Scientist: The target is acylphosphatase: MSAARRLKSVDYEVFGRVQGVCFRMYTEDEARKIGVVGWVKNTSKGTVTGQVQGPEEKVNSMMSWLSKVGSPSSRIDRTNFSNEKIISQLDYSNFSIRY

The starting antibody Fv, numbered sequentially along each chain, is: VH: EVQLVESGGGLVQPGGSLRLSCAASGFDSDFYYGNWVRQAPGKGLEWVGEIGIRAKGYTTHYAESVKGRFTISRDDSKNSLYLQMNSLKTEDTAVYYCARAYNEPIPSTNGYIRTIPWGQGTTVTVSS VL: DIVMTQTPLSLSVTPGQPASISCKSSQSLVTSGGNSLLNWVLQKPGQSPQRLIYEASNRASGVPDRFSGSGSGTDFTLKISRVEAEDVGVYYCMQDLNILTFGQGTKLEIK

This is the structural model for those sequences.
Amino acid sequence: MSAARRLKSVDYEVFGRVQGVCFRMYTEDEARKIGVVGWVKNTSKGTVTGQVQGPEEKVNSMMSWLSKVGSPSSRIDRTNFSNEKIISQLDYSNFSIRY
Amino acid sequence: EVQLVESGGGLVQPGGSLRLSCAASGFDSDFYYGNWVRQAPGKGLEWVGEIGIRAKGYTTHYAESVKGRFTISRDDSKNSLYLQMNSLKTEDTAVYYCARAYNEPIPSTNGYIRTIPWGQGTTVTVSS
Amino acid sequence: DIVMTQTPLSLSVTPGQPASISCKSSQSLVTSGGNSLLNWVLQKPGQSPQRLIYEASNRASGVPDRFSGSGSGTDFTLKISRVEAEDVGVYYCMQDLNILTFGQGTKLEIK
């Protein structure tokens, strides 16, 4: 039997010029390209939050994008990650925008 | 540790050209923005311009005082930032710093925050 | 452009005494989450600038706790609780909400 890949879950909140810059759309697109599941949402305080799950290596790639890149017109000033943990199964079947 | 080293400064006559370089080490150039900031003798700091990362199309922005005369570029394979200065004027005399924005881990929060380390500067003198 | 205005432009301080520098911006520096994108930078004699404070109130790595920043929106203050000889130099506030713009600088000297 081959070694199983570990699944990881992490919550995130992205601060900066991250609303009104198509951030959620680009997050959804990037998550699909990387191959992770979860969700993304704007908050009333002007941040973008969500959760990402998938193979640990792919979640780490998504975390890098969420902290260093973002959408073309965005500017990320800070990204906080929380509830980072290894999980036994995915909680979502896709990556979606929440409103 | 992030290190930035500027080079290419010198004495040049008005109307001349000069090319500055900023070599970076200690981080992945794919993820940091480049800035040039200058300081005329006895004066304060003045932003010159910026260049973005590859993922955002290397977009550039310039201070009005240098627009059309200065060009910022980068070579990610050499981890280097450049400032091409043309049509130099005496008021361009300054120490030129590179300052690079990158996201640094925050030890207490398992997150990242934008920080801007500075180089040591290179001196440009524009004089007859 | 966002204009940054510092007061005072120079300070002469007896060692061990406190110092306070004010910075005002022409526009709010508040971004998402309520953070203000205001930095304090120190340029010691003969050296390049170094960052002291980011997001108005957070000390950069290695900065002594005698330095503190406060304020939000358009009004910001840097305080040094006990000035030391090594603190001499020019202090700049700098915004990074849209490009980088700097205050005029405050020269701190020991008397």

All structures and binding outcomes here are computed predictions, not laboratory measurements.

How would heavy-chain Asn103→Ser + light-chain Leu37→Lys change engagement with the target?

Colleague: It is predicted to weaken engagement. In the starting design, Asn103 in CDR-H3 hydrogen-bonds to the backbone of target Ser67, and Leu37 in CDR-L1 rests against target Asp77. The mutant cannot be placed reliably, so its contacts are unknown and neither mutation can be singled out. The start remains the incumbent.

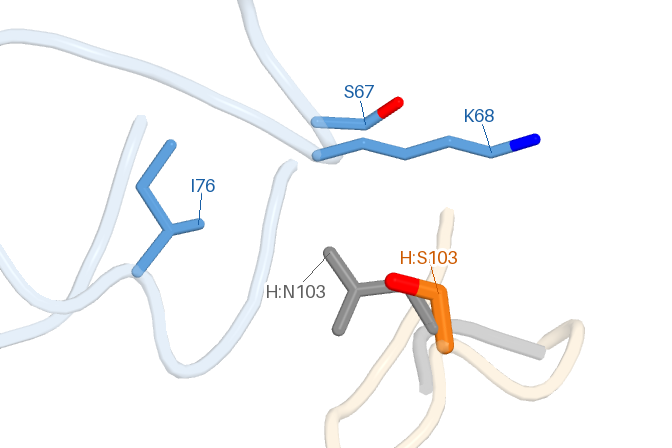
Heavy-chain Asn103→Ser, with the old side chain gray, the new one orange, and target Ser67, Lys68 and Ile76 blue. These views use one predicted model apiece and draw its polar contacts as dashes; a bond that most other predictions lack is treated as absent in the text.

Scientist: Is heavy-chain Ile113→Tyr an upgrade?

Colleague: No, a large predicted downgrade. Ile113 in CDR-H3 lies against target Arg78, and with tyrosine no dependable binding arrangement emerges. The ring may be too bulky for that space.

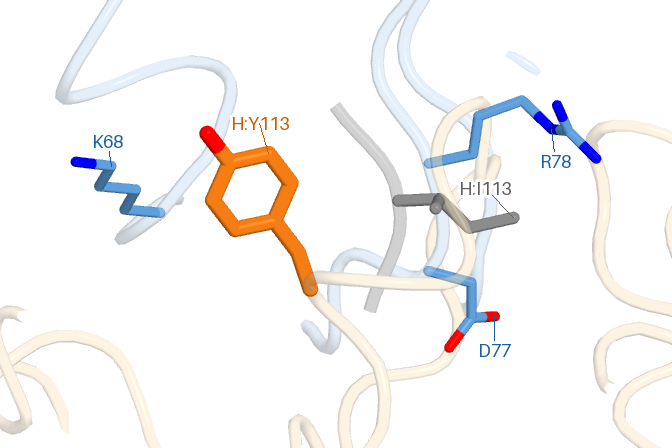
Heavy-chain Ile113→Tyr overlaid on the earlier pose, with target Lys68, Asp77 and Arg78.

Scientist: Does the heavy-chain Tyr112→Val mutant lose affinity?

Colleague: Yes, predicted affinity falls sharply. Tyr112 in CDR-H3 spans target Ser67 on a helix and Phe81 on a strand, while its backbone pairs with that of target Thr79. The mutant's placement is uncertain, but valine is probably too short to bridge those surfaces.

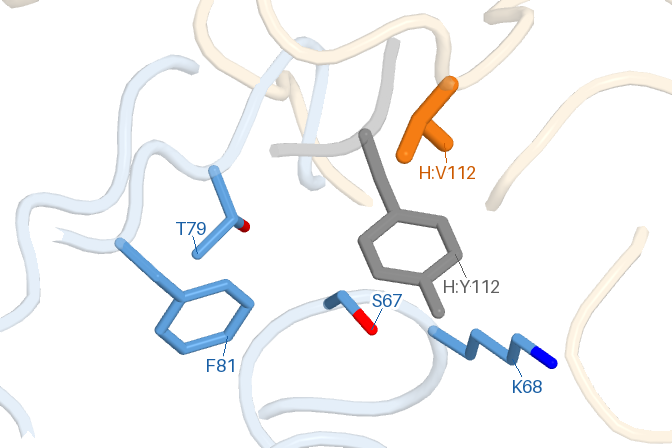
Heavy-chain Tyr112→Val overlaid on the earlier pose, with target Ser67, Thr79 and Phe81.

Scientist: Is it correct to say that light-chain Asn35→Tyr outperforms the incumbent?

Colleague: Correct, by a wide predicted margin, and it becomes the incumbent. Asn35 in CDR-L1 only grazes target Phe15 and Arg78. Tyrosine packs against both and hydrogen-bonds to target Arg78 and Asn80, so its ring seems to fill an underused patch. Nearby, light-chain Thr31 gains contact with target Asp77. Heavy-chain Arg114 trades its packing and backbone pairing with Asp77 for a salt bridge to it and a hydrogen bond to the backbone of target Ile76.

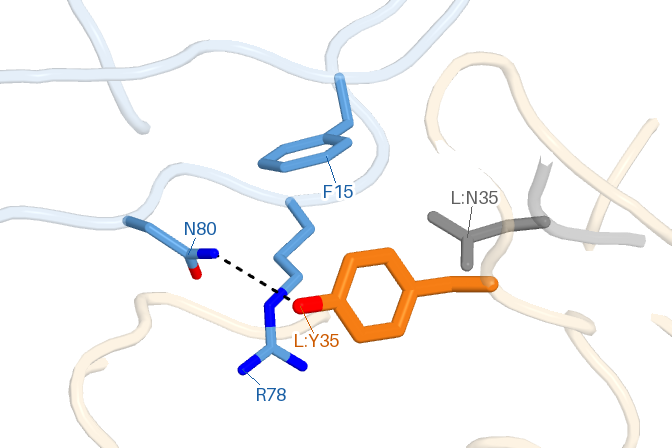
Light-chain Asn35→Tyr with target Phe15, Arg78 and Asn80.

Scientist: Does heavy-chain Ile113→Val weaken or strengthen the grip?

Colleague: Neither, the modelled grip is essentially unchanged. Valine meets target Arg78 as isoleucine does, and light-chain Glu55 adds packing against that arginine. Isoleucine's extra carbon appears dispensable, but the incumbent stays.

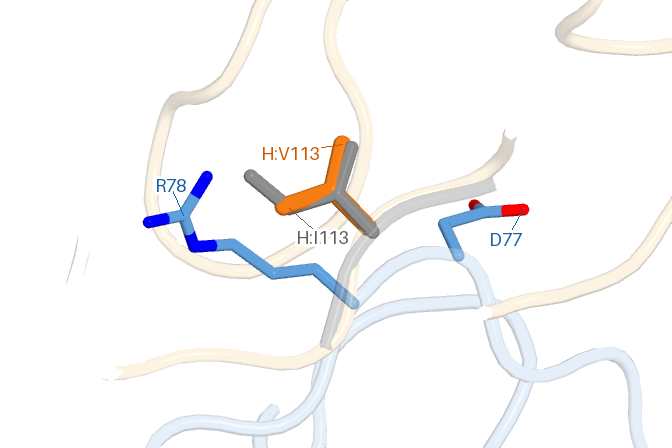
Heavy-chain Ile113→Val with target Asp77 and Arg78.

Scientist: Is heavy-chain Ala55→Ile + light-chain Thr31→Lys an upgrade over the incumbent?

Colleague: No, it is predicted to be a major downgrade. Ala55 in CDR-H2 skims target Val69 and Pro72, and isoleucine makes fuller contact with Val69. Thr31 in CDR-L1 hydrogen-bonds to target Asp77 and the Gly16 backbone, whereas lysine just leans on target Gly16 and Arg17. Heavy-chain Arg114 also loses its salt bridge. The lost polar contacts may outweigh the new packing, though the two mutations' effects cannot be separated.

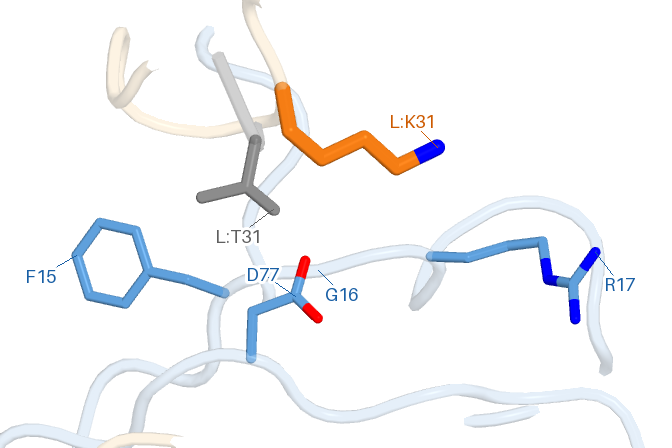
Light-chain Thr31→Lys with target Gly16, Arg17 and Asp77.

Scientist: How would heavy-chain Ile53→Leu + light-chain Glu55→Asp change engagement?

Colleague: It is expected to weaken it. Leucine keeps the CDR-H2 contact with target Val69, and aspartate keeps the CDR-L2 salt bridge to target Arg78, so the direct contacts do not explain the drop. Elsewhere, heavy-chain Asn110 gains contacts while heavy-chain Arg114 loses its salt bridge to target Asp77, which may reflect a small shift in fit.

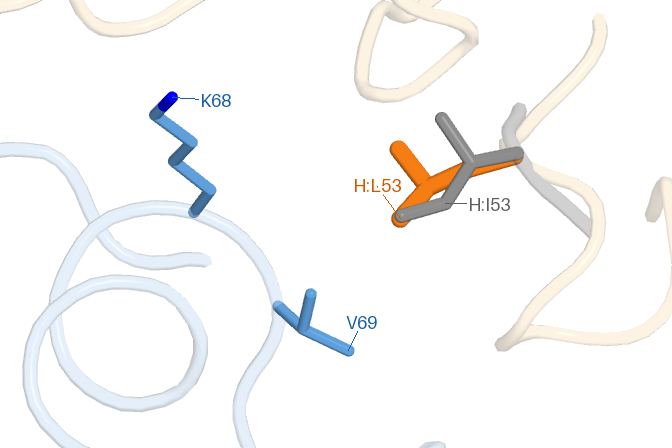
Heavy-chain Ile53→Leu with target Lys68 and Val69.

Scientist: Does the heavy-chain Ile53→Val + light-chain Ser32→Asp mutant lose affinity?

Colleague: Yes, the predicted loss is large. Ile53 touches target Val69, and Ser32 in CDR-L1 hydrogen-bonds to the backbone of target Gly16 and Gly46. The mutant yields no trustworthy complex. Valine has less reach, and a charged aspartate may sit poorly against backbone carbonyls, so either could contribute.

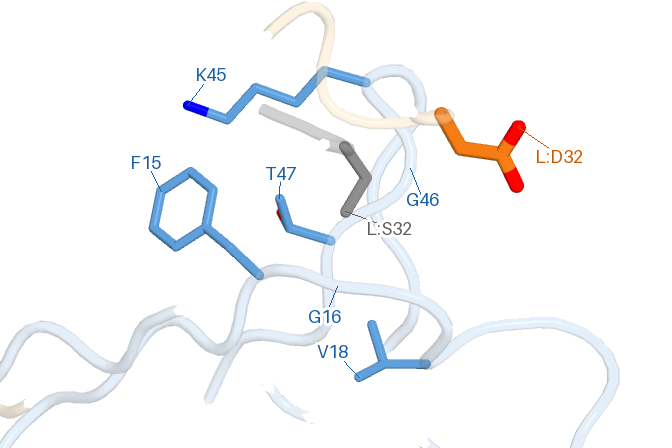
Light-chain Ser32→Asp with target Gly16, Lys45 and Gly46.

Scientist: Is it correct that heavy-chain Phe31→Leu outperforms the incumbent?

Colleague: Incorrect; it is predicted to underperform badly. Phe31 in CDR-H1 covers Lys68 and Val69 on the target helix, while leucine reaches only Lys68. Target Asp77 also loses its salt bridge with heavy-chain Arg114 and its hydrogen bond with light-chain Thr31. Being hydrophobic is apparently not enough here without the breadth of the ring.

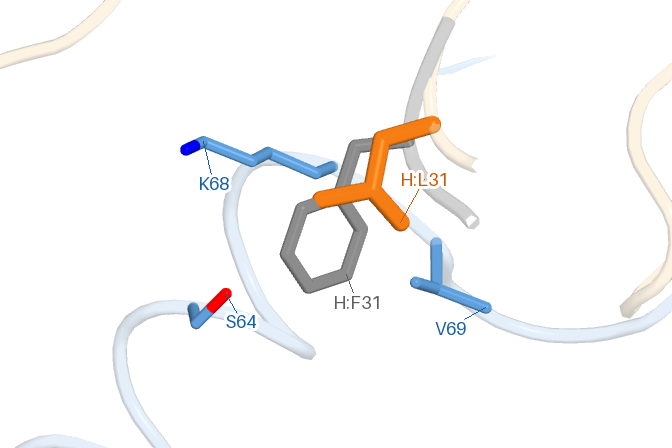
Heavy-chain Phe31→Leu with target Ser64, Lys68 and Val69.

Scientist: Could you tell me whether heavy-chain Gly111→Trp weakens or strengthens the grip?

Colleague: It greatly weakens the predicted grip. Gly111 in CDR-H3 brushes the target strand at Arg78, Thr79 and Asn80. With tryptophan the binder has no convincing placement, perhaps because so large a side chain crowds the loop away from that strand.

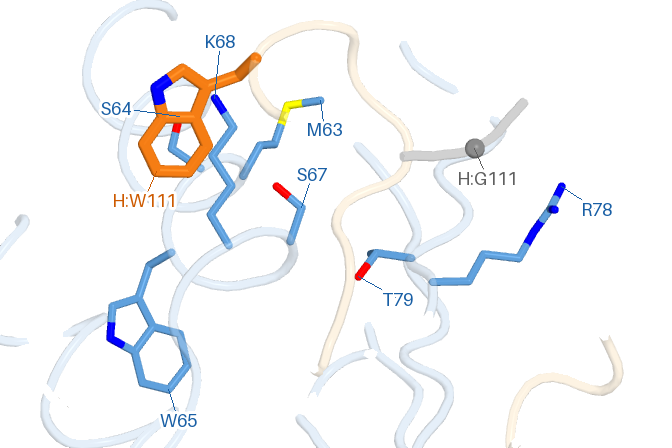
Heavy-chain Gly111→Trp overlaid on the earlier pose, with target Ser64, Ser67, Arg78 and Thr79.

Scientist: Is heavy-chain Tyr112→Gln + light-chain Thr31→His an upgrade over the incumbent?

Colleague: No, a steep computed downgrade. Tyr112 nestles against target Ser67, Lys68 and Phe81, and Thr31 hydrogen-bonds to target Gly16 and Asp77. The new contacts cannot be read with confidence. Glutamine removes a ring and histidine enlarges a small polar residue; both are plausible costs, in line with earlier mutants at these positions.

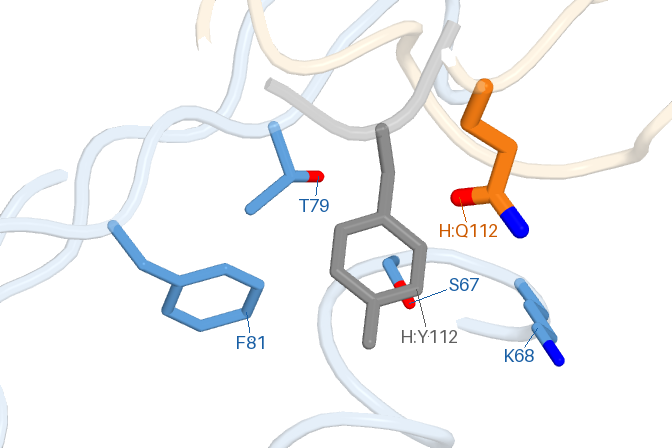
Heavy-chain Tyr112→Gln overlaid on the earlier pose, with target Ser67, Lys68 and Phe81.

Scientist: How would light-chain Tyr35→Lys change engagement?

Colleague: Modelled engagement becomes much weaker. Tyrosine's contacts with target Phe15, Arg78 and Asn80 vanish, lysine finds no lasting partner, and heavy-chain Arg114 loses its salt bridge. A flexible positive side chain beside target Arg78 is probably a poor substitute for a flat ring.

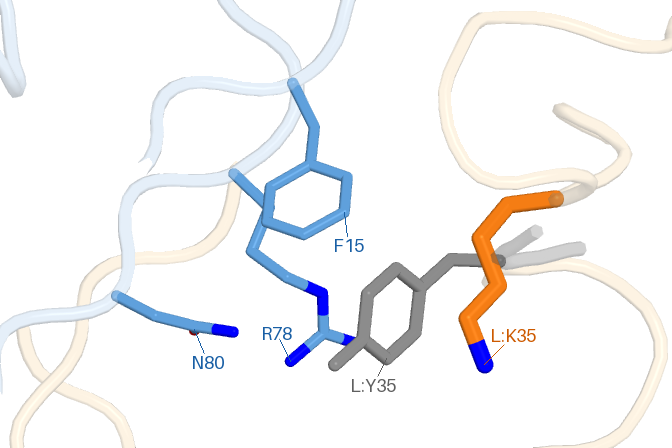
Light-chain Tyr35→Lys with target Phe15, Arg78 and Asn80.

Scientist: Is heavy-chain Phe31→Tyr + heavy-chain Asn110→Glu an upgrade?

Colleague: No, a severe downgrade in the predictions. Phe31 sits on target Lys68 and Val69, and Asn110 in CDR-H3 pairs backbone to backbone with target Phe81. How the mutant would dock is unclear. The added hydroxyl might fit poorly, or glutamate might repel nearby target Glu84, but neither idea is tested alone.

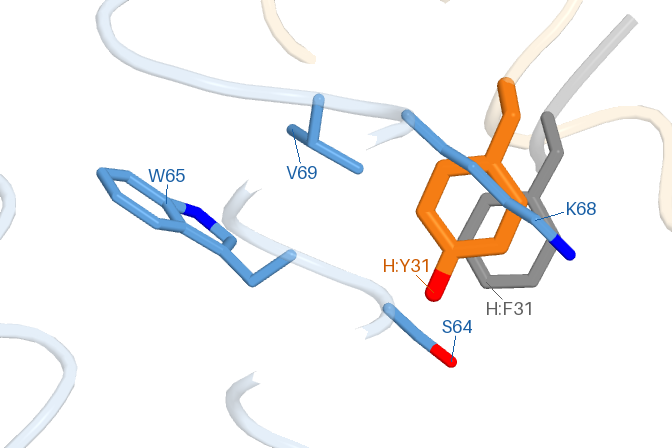
Heavy-chain Phe31→Tyr overlaid on the earlier pose, with target Trp65, Lys68 and Val69.

Scientist: Does the light-chain Gly33→Asn mutant lose affinity?

Colleague: Yes, it is expected to lose a great deal. Gly33 in CDR-L1 only skirts target Phe15, Lys45 and Thr47. Asparagine presses against Phe15 and Thr47 and hydrogen-bonds to the backbone of target Gly16 and Gly46. However, target Asp77 loses its salt bridge with heavy-chain Arg114 and its hydrogen bond with light-chain Thr31. The local gains may come at the price of a poorer overall fit.

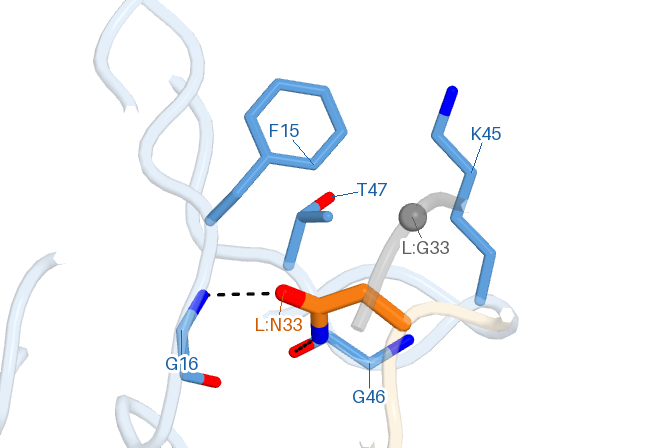
Light-chain Gly33→Asn with target Phe15, Gly16, Gly46 and Thr47.

Scientist: Is it correct to say that heavy-chain Ile113→Val + light-chain Ile99→Tyr outperforms the incumbent?

Colleague: Correct; it is predicted to bind better, and both mutations carry forward. Valine preserves the contact with target Arg78, while neither residue at position 99 in CDR-L3 touches the target consistently. Since Ile113→Val alone is neutral, the gain seems to need Tyr99, by itself or together with valine. The contacts do not show why.

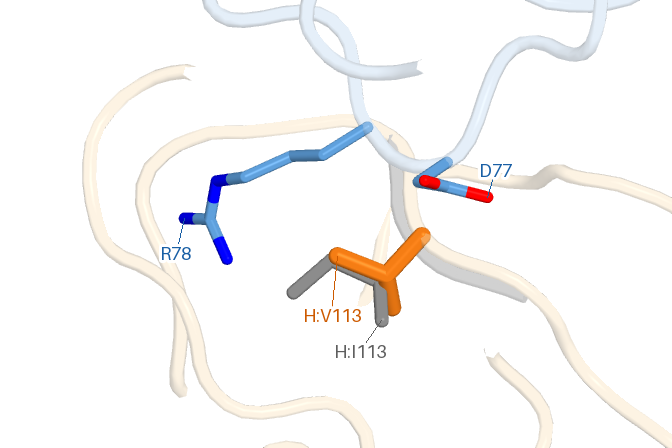
Heavy-chain Ile113→Val beside target Asp77 and Arg78.

Scientist: Does heavy-chain Gly111→Thr weaken or strengthen the grip?

Colleague: It strengthens the predicted grip, making this mutant the incumbent. Where glycine hardly meets the strand, threonine rests on target Arg78 and hydrogen-bonds to target Asn80. Heavy-chain Asn110 gains packing against target Phe81, although light-chain Tyr35 gives up its hydrogen bonds to Arg78 and Asn80. There seems to be room for a small polar side chain, though not for tryptophan.

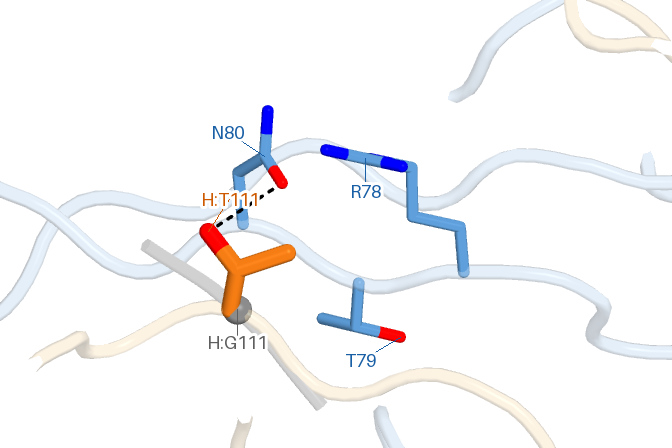
Heavy-chain Gly111→Thr with target Arg78, Thr79 and Asn80.

Scientist: Is heavy-chain Arg114→Pro an upgrade over the incumbent?

Colleague: No, it is a predicted downgrade. Arg114 in CDR-H3 forms a salt bridge with target Asp77 and a hydrogen bond to the backbone of target Ile76, while proline makes only glancing contact with Asp77. Those bonds apparently outweigh any repulsion between Arg114 and nearby target Arg75.

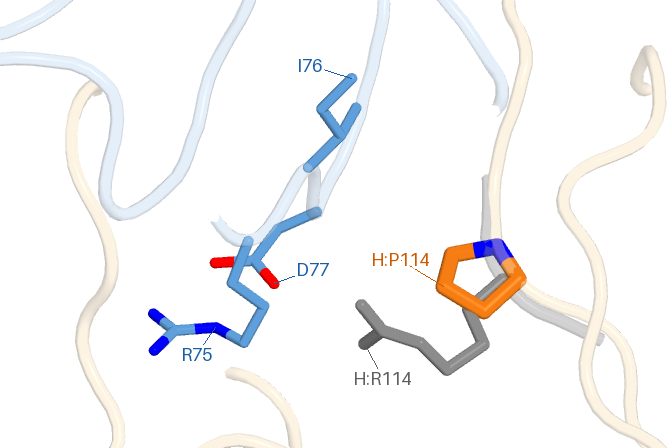
Heavy-chain Arg114→Pro with target Arg75, Ile76 and Asp77.

Scientist: Which design comes out best overall?

Colleague: The one carrying heavy-chain Gly111→Thr + Ile113→Val and light-chain Asn35→Tyr + Ile99→Tyr. It is predicted to bind far better than the start, with a confidently modelled interface. Its sequence is: VH: EVQLVESGGGLVQPGGSLRLSCAASGFDSDFYYGNWVRQAPGKGLEWVGEIGIRAKGYTTHYAESVKGRFTISRDDSKNSLYLQMNSLKTEDTAVYYCARAYNEPIPSTNTYVRTIPWGQGTTVTVSS VL: DIVMTQTPLSLSVTPGQPASISCKSSQSLVTSGGYSLLNWVLQKPGQSPQRLIYEASNRASGVPDRFSGSGSGTDFTLKISRVEAEDVGVYYCMQDLNYLTFGQGTKLEIK

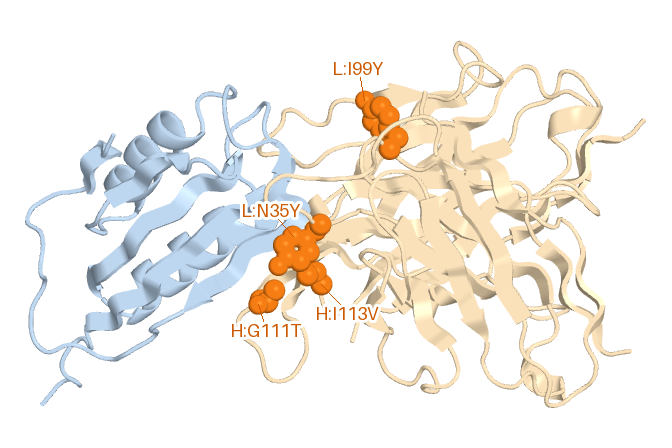
The final complex, with the target pale blue, the binder pale orange, and side chains that differ from the start as orange spheres.

Scientist: What does this target want from a binder?

Colleague: The predictions favor a CDR-H3 that runs along the target strand from Arg75 to Phe81, held by backbone hydrogen bonds from heavy-chain Asn110 and Tyr112. In that loop they favor a small polar threonine at 111, tyrosine at 112 to reach the helix, compact valine or isoleucine at 113, and arginine at 114 to pair with target Asp77. Around the target helix, heavy-chain Phe31 and Ile53 supply hydrophobic cover, while heavy-chain Lys56 and Asn103 bond to the target backbone.

In the light chain, the clearest preference is for tyrosine at 35, against target Phe15 and Arg78. The best design also keeps small residues at 31 to 33, Leu37 against target Asp77 and Glu55 paired with target Arg78, though of these only Gly33 is varied alone. Light-chain Tyr99 may help indirectly.

The predictions argue against bulky rings at heavy-chain 111 and 113, against removing the rings at heavy-chain 31 and 112, and against lysine at light-chain 35. They also caution against adding local contacts at the expense of the bonds to target Asp77, whose salt bridge is missing in several of the poorer mutants.